# Tuning a minibinder against a tail assembly chaperone

The target is a tail assembly chaperone from Bacillales, or possibly one domain of it.

Target sequence: MAKNTTKPVRVELDGEEKLLRFDFNAMADFEDVMGYGLFAAVQEGQIGFRTIRAFYWAGLKWKEKGLTIDRTGQILGKELNNGTDLQDLMSPIEKALTNSGIIPDQDEEEDVSEEDEGKNG

Starting 63-residue binder: SDNMKKEQKIDLTLGIIFYYRILAKLVKGPGFGLSEEEKKEFIKKIKEHIKINEKELKEVENS

Here is the predicted structure of the unmutated complex.
């Protein structure tokens, strides 16, 4: 039996605990709604609120039957109005993507290899 | 007020950097139907935006 290691992430949205999970279907849904819009968001070089909304919509749908993009946006808007910052919105997304193995557990901080000038002597 | 705007700018800029770091990790993985060349170009653009926002953060903190 393949590992069923995709743990949902508990996230408080609008005073309720929701379960965020990214499996294959969730990522397919995310890709469907973003399509080429992800490229446009990167080209704009600004906050990708459409991308954040798509992450939450796709990741909550498995438990929140009938959840729409617009309703997801309204929920997230309330979170921002309640003082939740962007990092707090993105942190559960990162954890859920990590739990499903879609992104690695460790940041890839070493774009430059460590140059330890060990002794030639 | 100006104080509130400075702190809000710092928080926003940090959030943008965090957002792009997650996006870069996502694009490096499988999925999205991107060719390897498209992934590299996409990641390069994301890293560019991170650098721009890191510079912005430094400027806001020093103002």
């Amino acid at each position: 039996m393949a590992k069923n290691t995709t743990k949902p992430v508990r996230v408080e949205l609008d005073g309720e605990e929701k379960l965020l999970r990214f499996d294959f279907n969730a990522m397919a849904d995310f890709e469907d709604v973003m399509g080429y819009g992800l490229f446009a968001a990167v080209q704009e070089g600004q906050i990708g609120f459409r991308t954040i909304r798509a992450f939450y919509w796709a990741g909550l749908k498995w438990k929140e039957k009938g959840l729409t993009i617009d309703r997801t946006g309204q929920i997230l808007g309330k979170e921002l109005n309640n003082g939740t910052d962007l990092q707090d919105l993105m942190s559960p997304i990162e954890k859920a993507l990590t739990n499903s193995g879609i992104i690695p557990d460790q940041d890839e901080e070493e774009d430059v290899s460590e140059e330890d000038e060990g002794k030639n002597g | 007020s100006d104080n509130m705007k400075k702190e809000q700018k710092i928080d926003l800029t940090l959030g943008i950097i965090f957002y792009y770091r997650i996006l870069a990790k996502l694009v490096k993985g499988p999925g999205f139907g991107l060719s390897e060349e498209e992934k590299k170009e996409f990641i390069k653009k994301i890293k560019e935006h991170i650098k721009i926002n890191e510079k912005e953060l430094k400027e806001v903190e020093n103002s």

The site is a largely hydrophobic surface formed by target helices and loops, including L38, F39, V42, I47, F55 and M90, with charged E31 and E94 alongside. The binder meets it with two helices and their connecting loop.

All structures and binding effects here come from computation, not measurement. Each variant is compared with its parent, the best design so far.

## K25->R + K47->I

Does this pair raise, lower or preserve predicted binding?

Result: It lowers it. Binder K25, on helix 1, forms a salt bridge with target E94, while binder K47, on helix 2, is peripheral. Arginine keeps the charge, but the variant cannot be placed reliably, leaving the cause unclear.

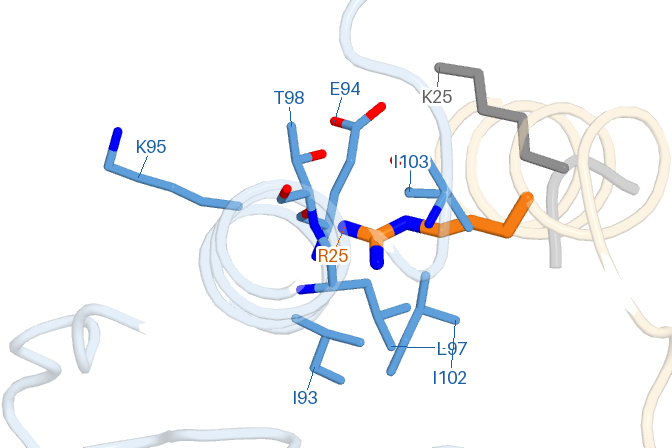
K25->R overlaid on the parent's pose near target E94 and I103, with the old side chain gray, the new one orange and target residues blue. These views use one predicted model apiece and draw its polar contacts as dashes; some don't hold up in repeat predictions, and the text doesn't count them.

## L14->H + G15->N

If these mutations were made, would predicted binding suffer?

Result: Yes, badly, and the pose becomes uncertain. Both helix 1 positions graze target Q87, and G15 also brushes target L86. Polar replacements may fit poorly here.

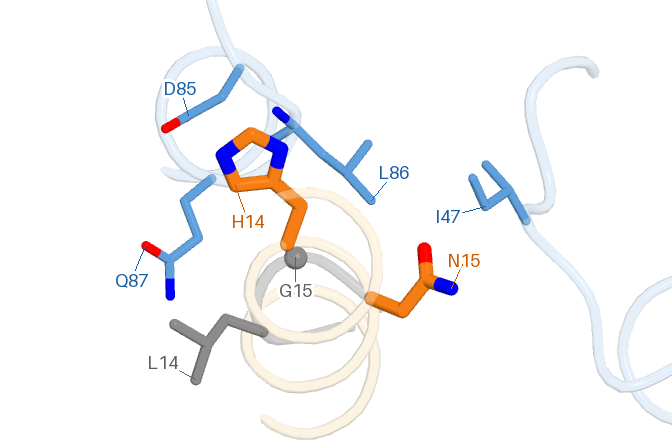
L14->H + G15->N overlaid on the parent's pose beside target L86 and Q87.

## S1->N + P30->Y + F42->M

If only predicted gains are worth keeping, does this variant qualify?

Result: It doesn't; modelled binding falls sharply, with no dependable pose. Binder S1 and P30 make no lasting contact, but F42, on helix 2, rests against target L38, F39 and V42. Losing that ring is a plausible cause.

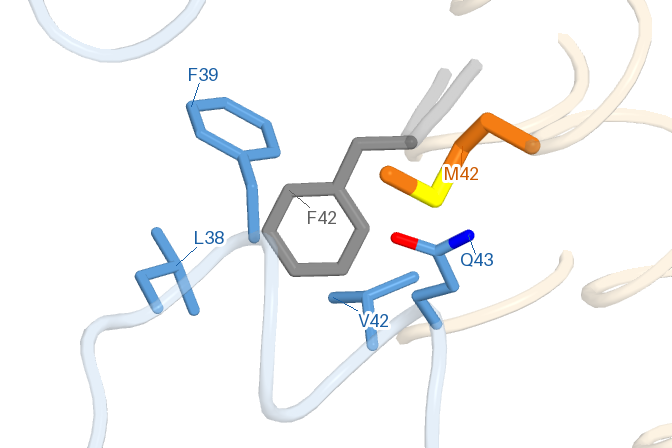
F42->M beside target L38, F39 and V42.

## Y19->L + G29->H

Is predicted binding impaired by this pair?

Result: Not at all; it's enhanced, and this variant becomes the parent. On helix 1, Y19 hydrogen-bonds to target T51 and touches I52 and M90. Leucine gives up the hydrogen bond but keeps those neighbors and adds target I47, G48 and F55, suggesting a better fit to this greasy pocket. H29 reaches target F24 and I102, where glycine made no steady contact, so either mutation could contribute.

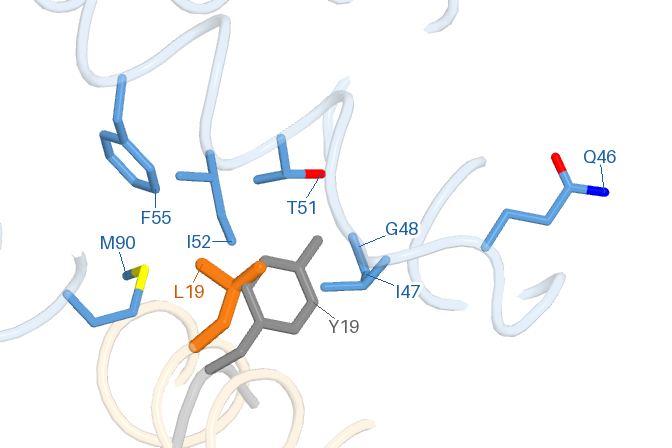
Y19->L among target I47, T51, I52, F55 and M90.

## L14->Y + L23->N + K28->D

Is this predicted to be a better, worse or equivalent binder?

Result: A much worse one, with an unreliable pose. Binder L14 now leans on target Q87, and K28 has no steady partner. L23, on helix 1, sits against target L38, I47 and F55, where burying asparagine's polar amide is probably costly.

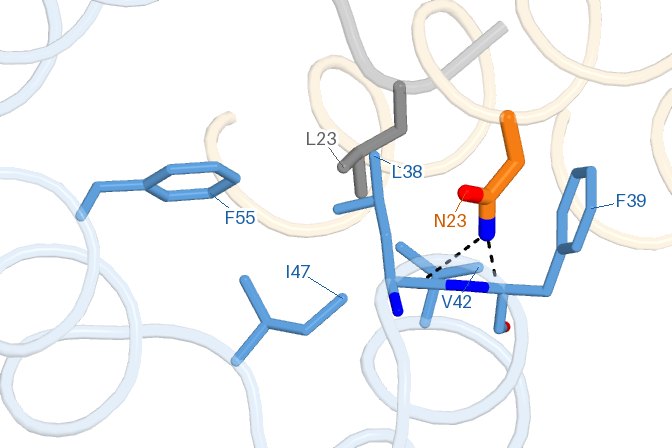
L23->N near target L38, I47 and F55.

## L14->H + Y20->P + H29->Y

Is this variant expected to bind worse than its parent?

Result: Yes, far worse, and its placement is doubtful. All three positions touch the target: L14 at Q87, Y20 at I47, and H29 at F24 and I102. Proline lacks a backbone amide hydrogen and may also disrupt helix 1.

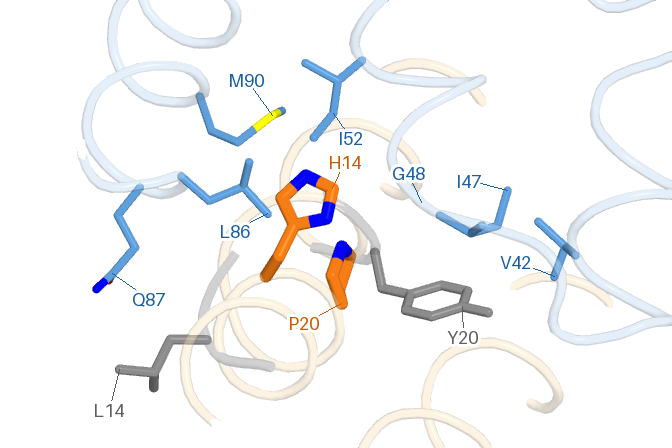
L14->H + Y20->P overlaid on the parent's pose near target I47 and Q87.

## F18->S + I22->V + K51->I

Do these mutations raise, lower or preserve modelled binding?

Result: They lower it greatly, leaving no trustworthy pose. Binder F18 lies across target Q87, M90, S91 and E94, and I22 adjoins it over M90 and E94. Shrinking both likely strips away useful packing. Binder K51 has no stable contact.

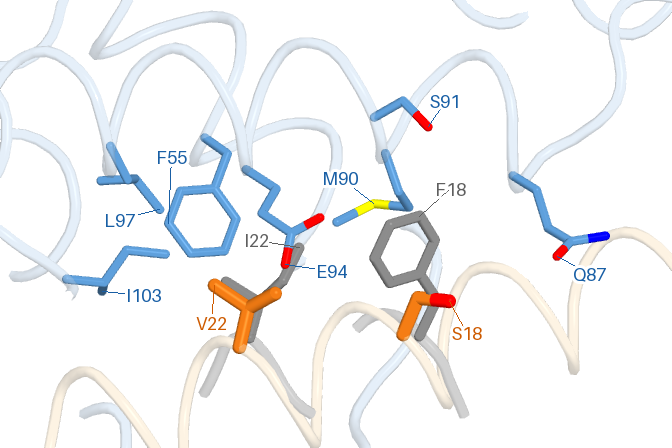
F18->S + I22->V overlaid on the parent's pose along target Q87, M90 and E94.

## L14->F + K25->R + K47->E

Would these mutations hurt predicted binding?

Result: Yes, it would suffer. Binder F14 still touches target Q87, and R25 keeps the salt bridge to target E94 while extending to P104 and Q106. Binder position 47 stays off the interface. Binder D11 loses its packing against target L86, but the contacts offer no clear explanation.

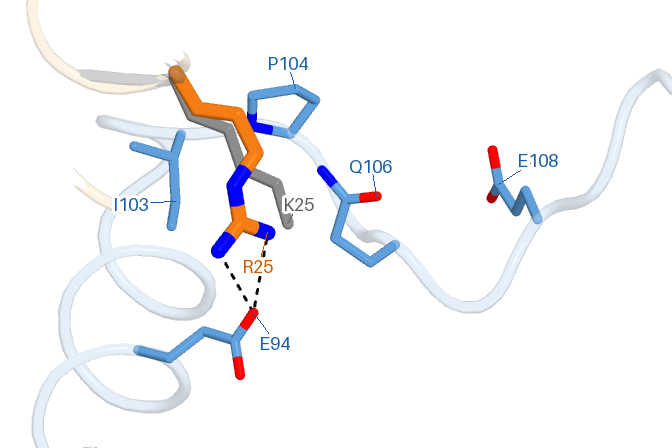
K25->R beside target E94, I103, P104 and Q106.

## L14->N + K28->H

Does this pair earn a place by improving predicted binding?

Result: It doesn't; modelled binding drops steeply and the pose is uncertain. Binder K28 has no steady partner, so suspicion falls on L14, against target Q87. Asparagine offers less nonpolar surface and is less suited to a helix.

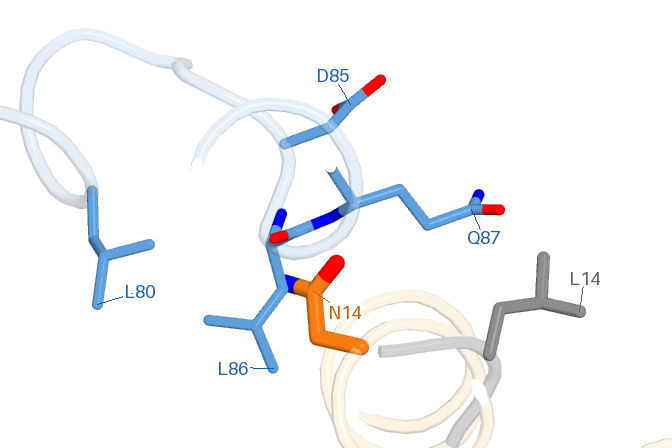
L14->N overlaid on the parent's pose near target L86 and Q87.

## R21->K + P30->Y + E54->K

Do these mutations impair predicted binding?

Result: No, it's greatly enhanced, and this variant becomes the parent. At the end of helix 1, Y30 lies against target M27, E31 and I102 and hydrogen-bonds to E31, where proline had no lasting contact. Binder K21 grazes target E109, and K54 has no steady partner. Nearby, binder L26 gains target L97, and H29 shifts from target I102 to P104.

Tyrosine is the likeliest contributor, though it is not tested alone. It also appears in the earlier losing variant with F42->M, so context matters.

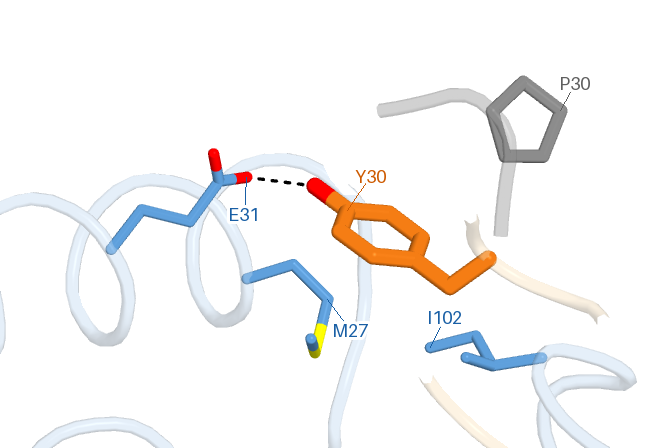
P30->Y beside target M27, E31 and I102, with the earlier binder overlaid on the variant's pose.

## I22->R + K47->E

Does the model make this a better, worse or equivalent binder?

Result: A far worse one, with no reliable pose. Binder I22 covers target M90 and E94. Arginine could in principle pair with E94, but its charge may sit badly against methionine. Binder K47, now touching target V112, also reverses charge.

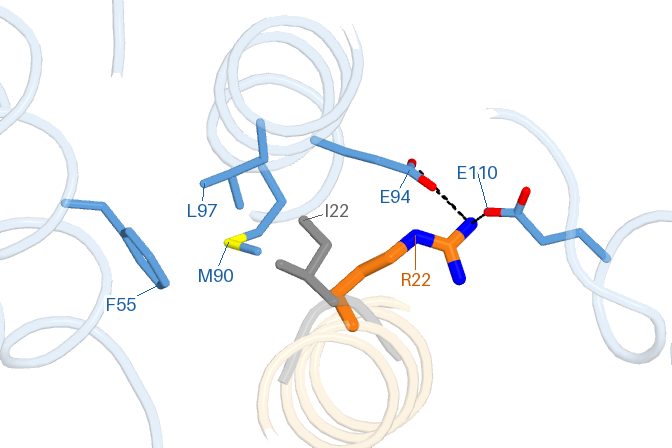
I22->R near target F55, M90 and E94.

## L19->K + L23->S + H49->S

Is this variant predicted to bind worse than its parent?

Result: Yes, much worse, and its position is uncertain. Both binder leucines meet the hydrophobic patch around target I47 and F55, which probably suits neither a charge nor a small hydroxyl. Serine also removes the binder's H49 ring, which hydrogen-bonds to the backbone of target V42.

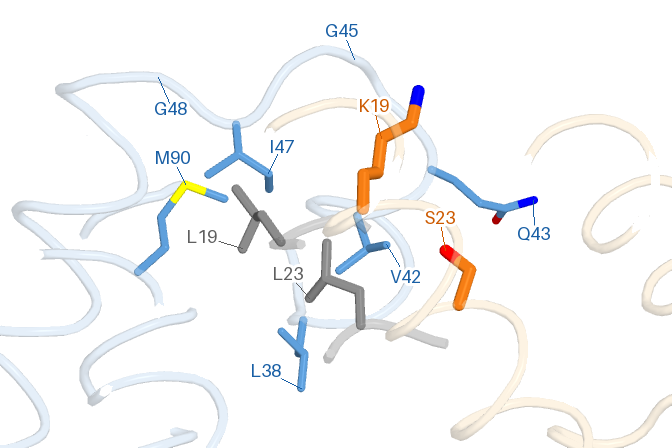
L19->K + L23->S near target L38, V42, I47 and M90.

## G15->F + L23->F + Y30->I

Do these mutations raise, lower or preserve predicted binding?

Result: They lower it sharply. Binder F15 reaches target G48, F49 and I52, well beyond glycine's light contacts. However, F23 trades target I47 and F55 for F39 and V42, and I30 loses the hydrogen bond to target E31. Binder L19 also loses target I52 and F55, suggesting that the added bulk unsettles the core.

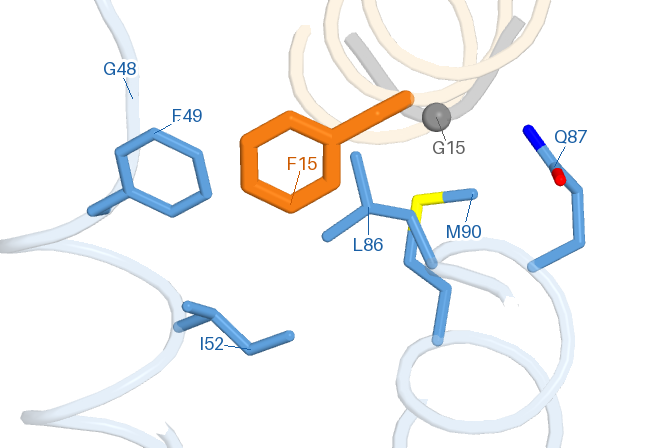
G15->F among target F49, I52, L86 and M90.

## L14->I + L26->T

Would computed binding suffer with this pair?

Result: Yes, it would. Binder I14 retains target Q87, but T26 only skims the hydrophobic patch where L26 nestles against target F55, L97 and I103. Threonine seems too short and polar here, and both replacements are β-branched, which helices tend to disfavor.

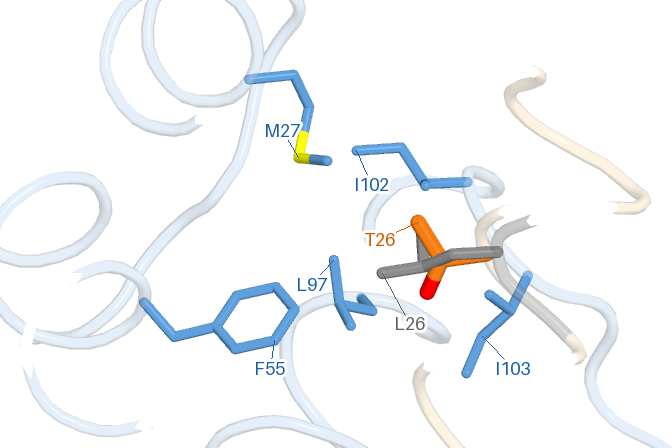
L26->T near target F55, L97 and I103.

## L19->W + L26->F + Y30->N

Does this variant qualify as a predicted improvement?

Result: It doesn't; modelled binding plunges, with no dependable pose. Both binder leucines adjoin target F55, and large rings may overcrowd that space. Asparagine also lacks Y30's broad surface for covering target M27 and I102.

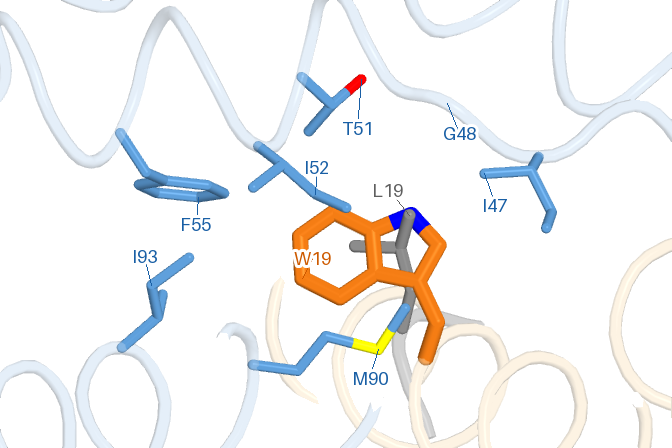
L19->W among target I47, I52, F55 and M90.

## L19->V + L23->Y + K54->E

Is modelled binding impaired here?

Result: Yes, it's impaired. The shorter binder V19 no longer reaches target G48 or F55. Y23 gains neighbors and a hydrogen bond to the backbone of target L38, but it too leaves F55, which may outweigh those gains. Binder position 54 still has no steady contact.

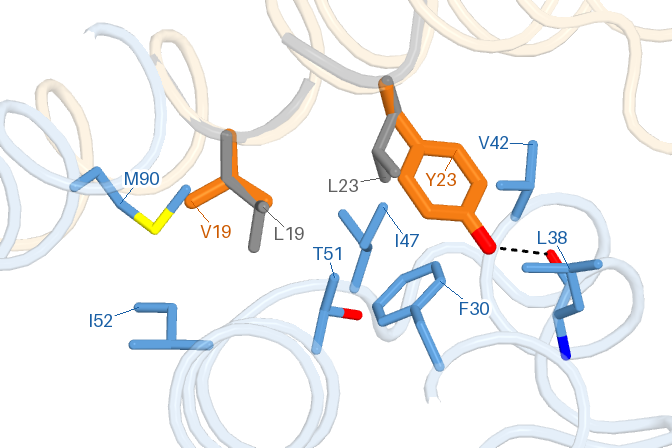
L19->V + L23->Y among target L38, V42, I47 and I52.

## L14->F + I16->R + Y30->F

Is this expected to be a better, worse or equivalent binder?

Result: A much worse one. Binder F14 keeps target Q87, and R16, like isoleucine, only brushes target I47. Binder F30 still covers target M27 and I102 but has no hydroxyl for E31. That lost bond may matter, although binder L19 also slips off target F55.

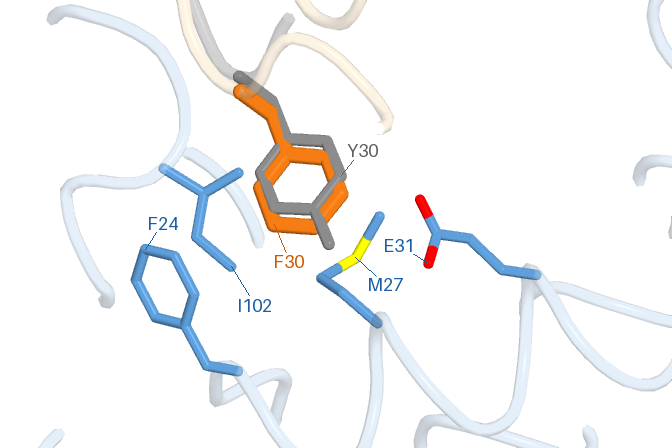
Y30->F beside target F24, M27, E31 and I102.

## D11->E + Y30->M + K47->H

Is this variant predicted to bind worse than its parent?

Result: Yes, far worse. Binder E11 keeps a negative charge beside target D85, and H47 still touches target V112. M30 retains target M27 and I102 but loses E31, again hinting at the value of tyrosine's hydrogen bond. Binder L19 and L26 also lose target F55 and I103, respectively.

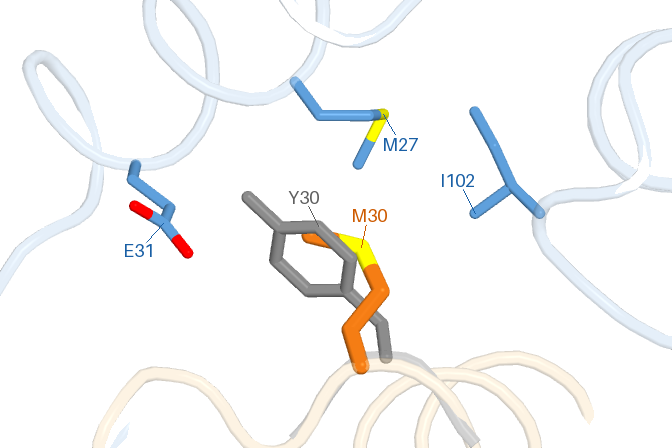
Y30->M beside target M27, E31 and I102.

## The final design

The best design carries Y19->L + G29->H and R21->K + P30->Y + E54->K. It is predicted to bind far better than the start, with a confidently modelled interface.

Final sequence: SDNMKKEQKIDLTLGIIFLYKILAKLVKHYGFGLSEEEKKEFIKKIKEHIKINKKELKEVENS

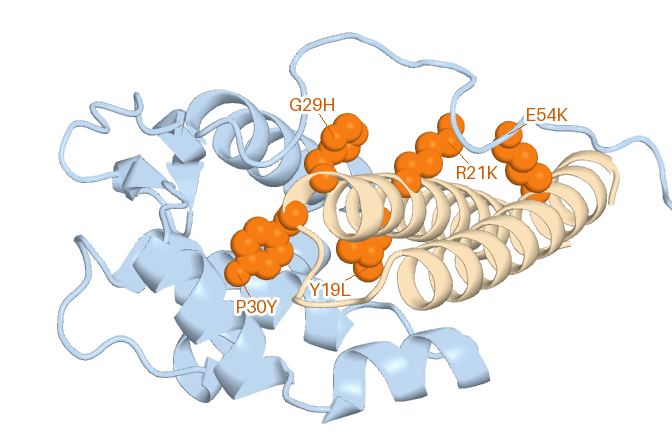
The final complex, with the target pale blue, the binder pale orange and side chains that differ from the start as orange spheres.

## What this target wants

Every variant combines mutations, so preferences at single positions are inferences. The predictions favor leucines at binder positions 19, 23 and 26, covering the hydrophobic surface around target F55. Binder F18 and I22 extend that cover over target M90, while F32, L34 and F42 gather around target F39.

At the edges, they favor tyrosine at binder position 30, with its ring against target M27 and I102 and its hydroxyl available to E31. Binder K25 supplies a salt bridge to target E94, and H49 a hydrogen bond to the backbone of target V42.

They argue against charged, polar, shorter or bulkier replacements for the core leucines, and against proline in the middle of helix 1. No variant replacing binder L14 improves on its parent. Extra contacts alone are a poor guide: the favored design combines a snug hydrophobic center with well-placed polar groups at the rim.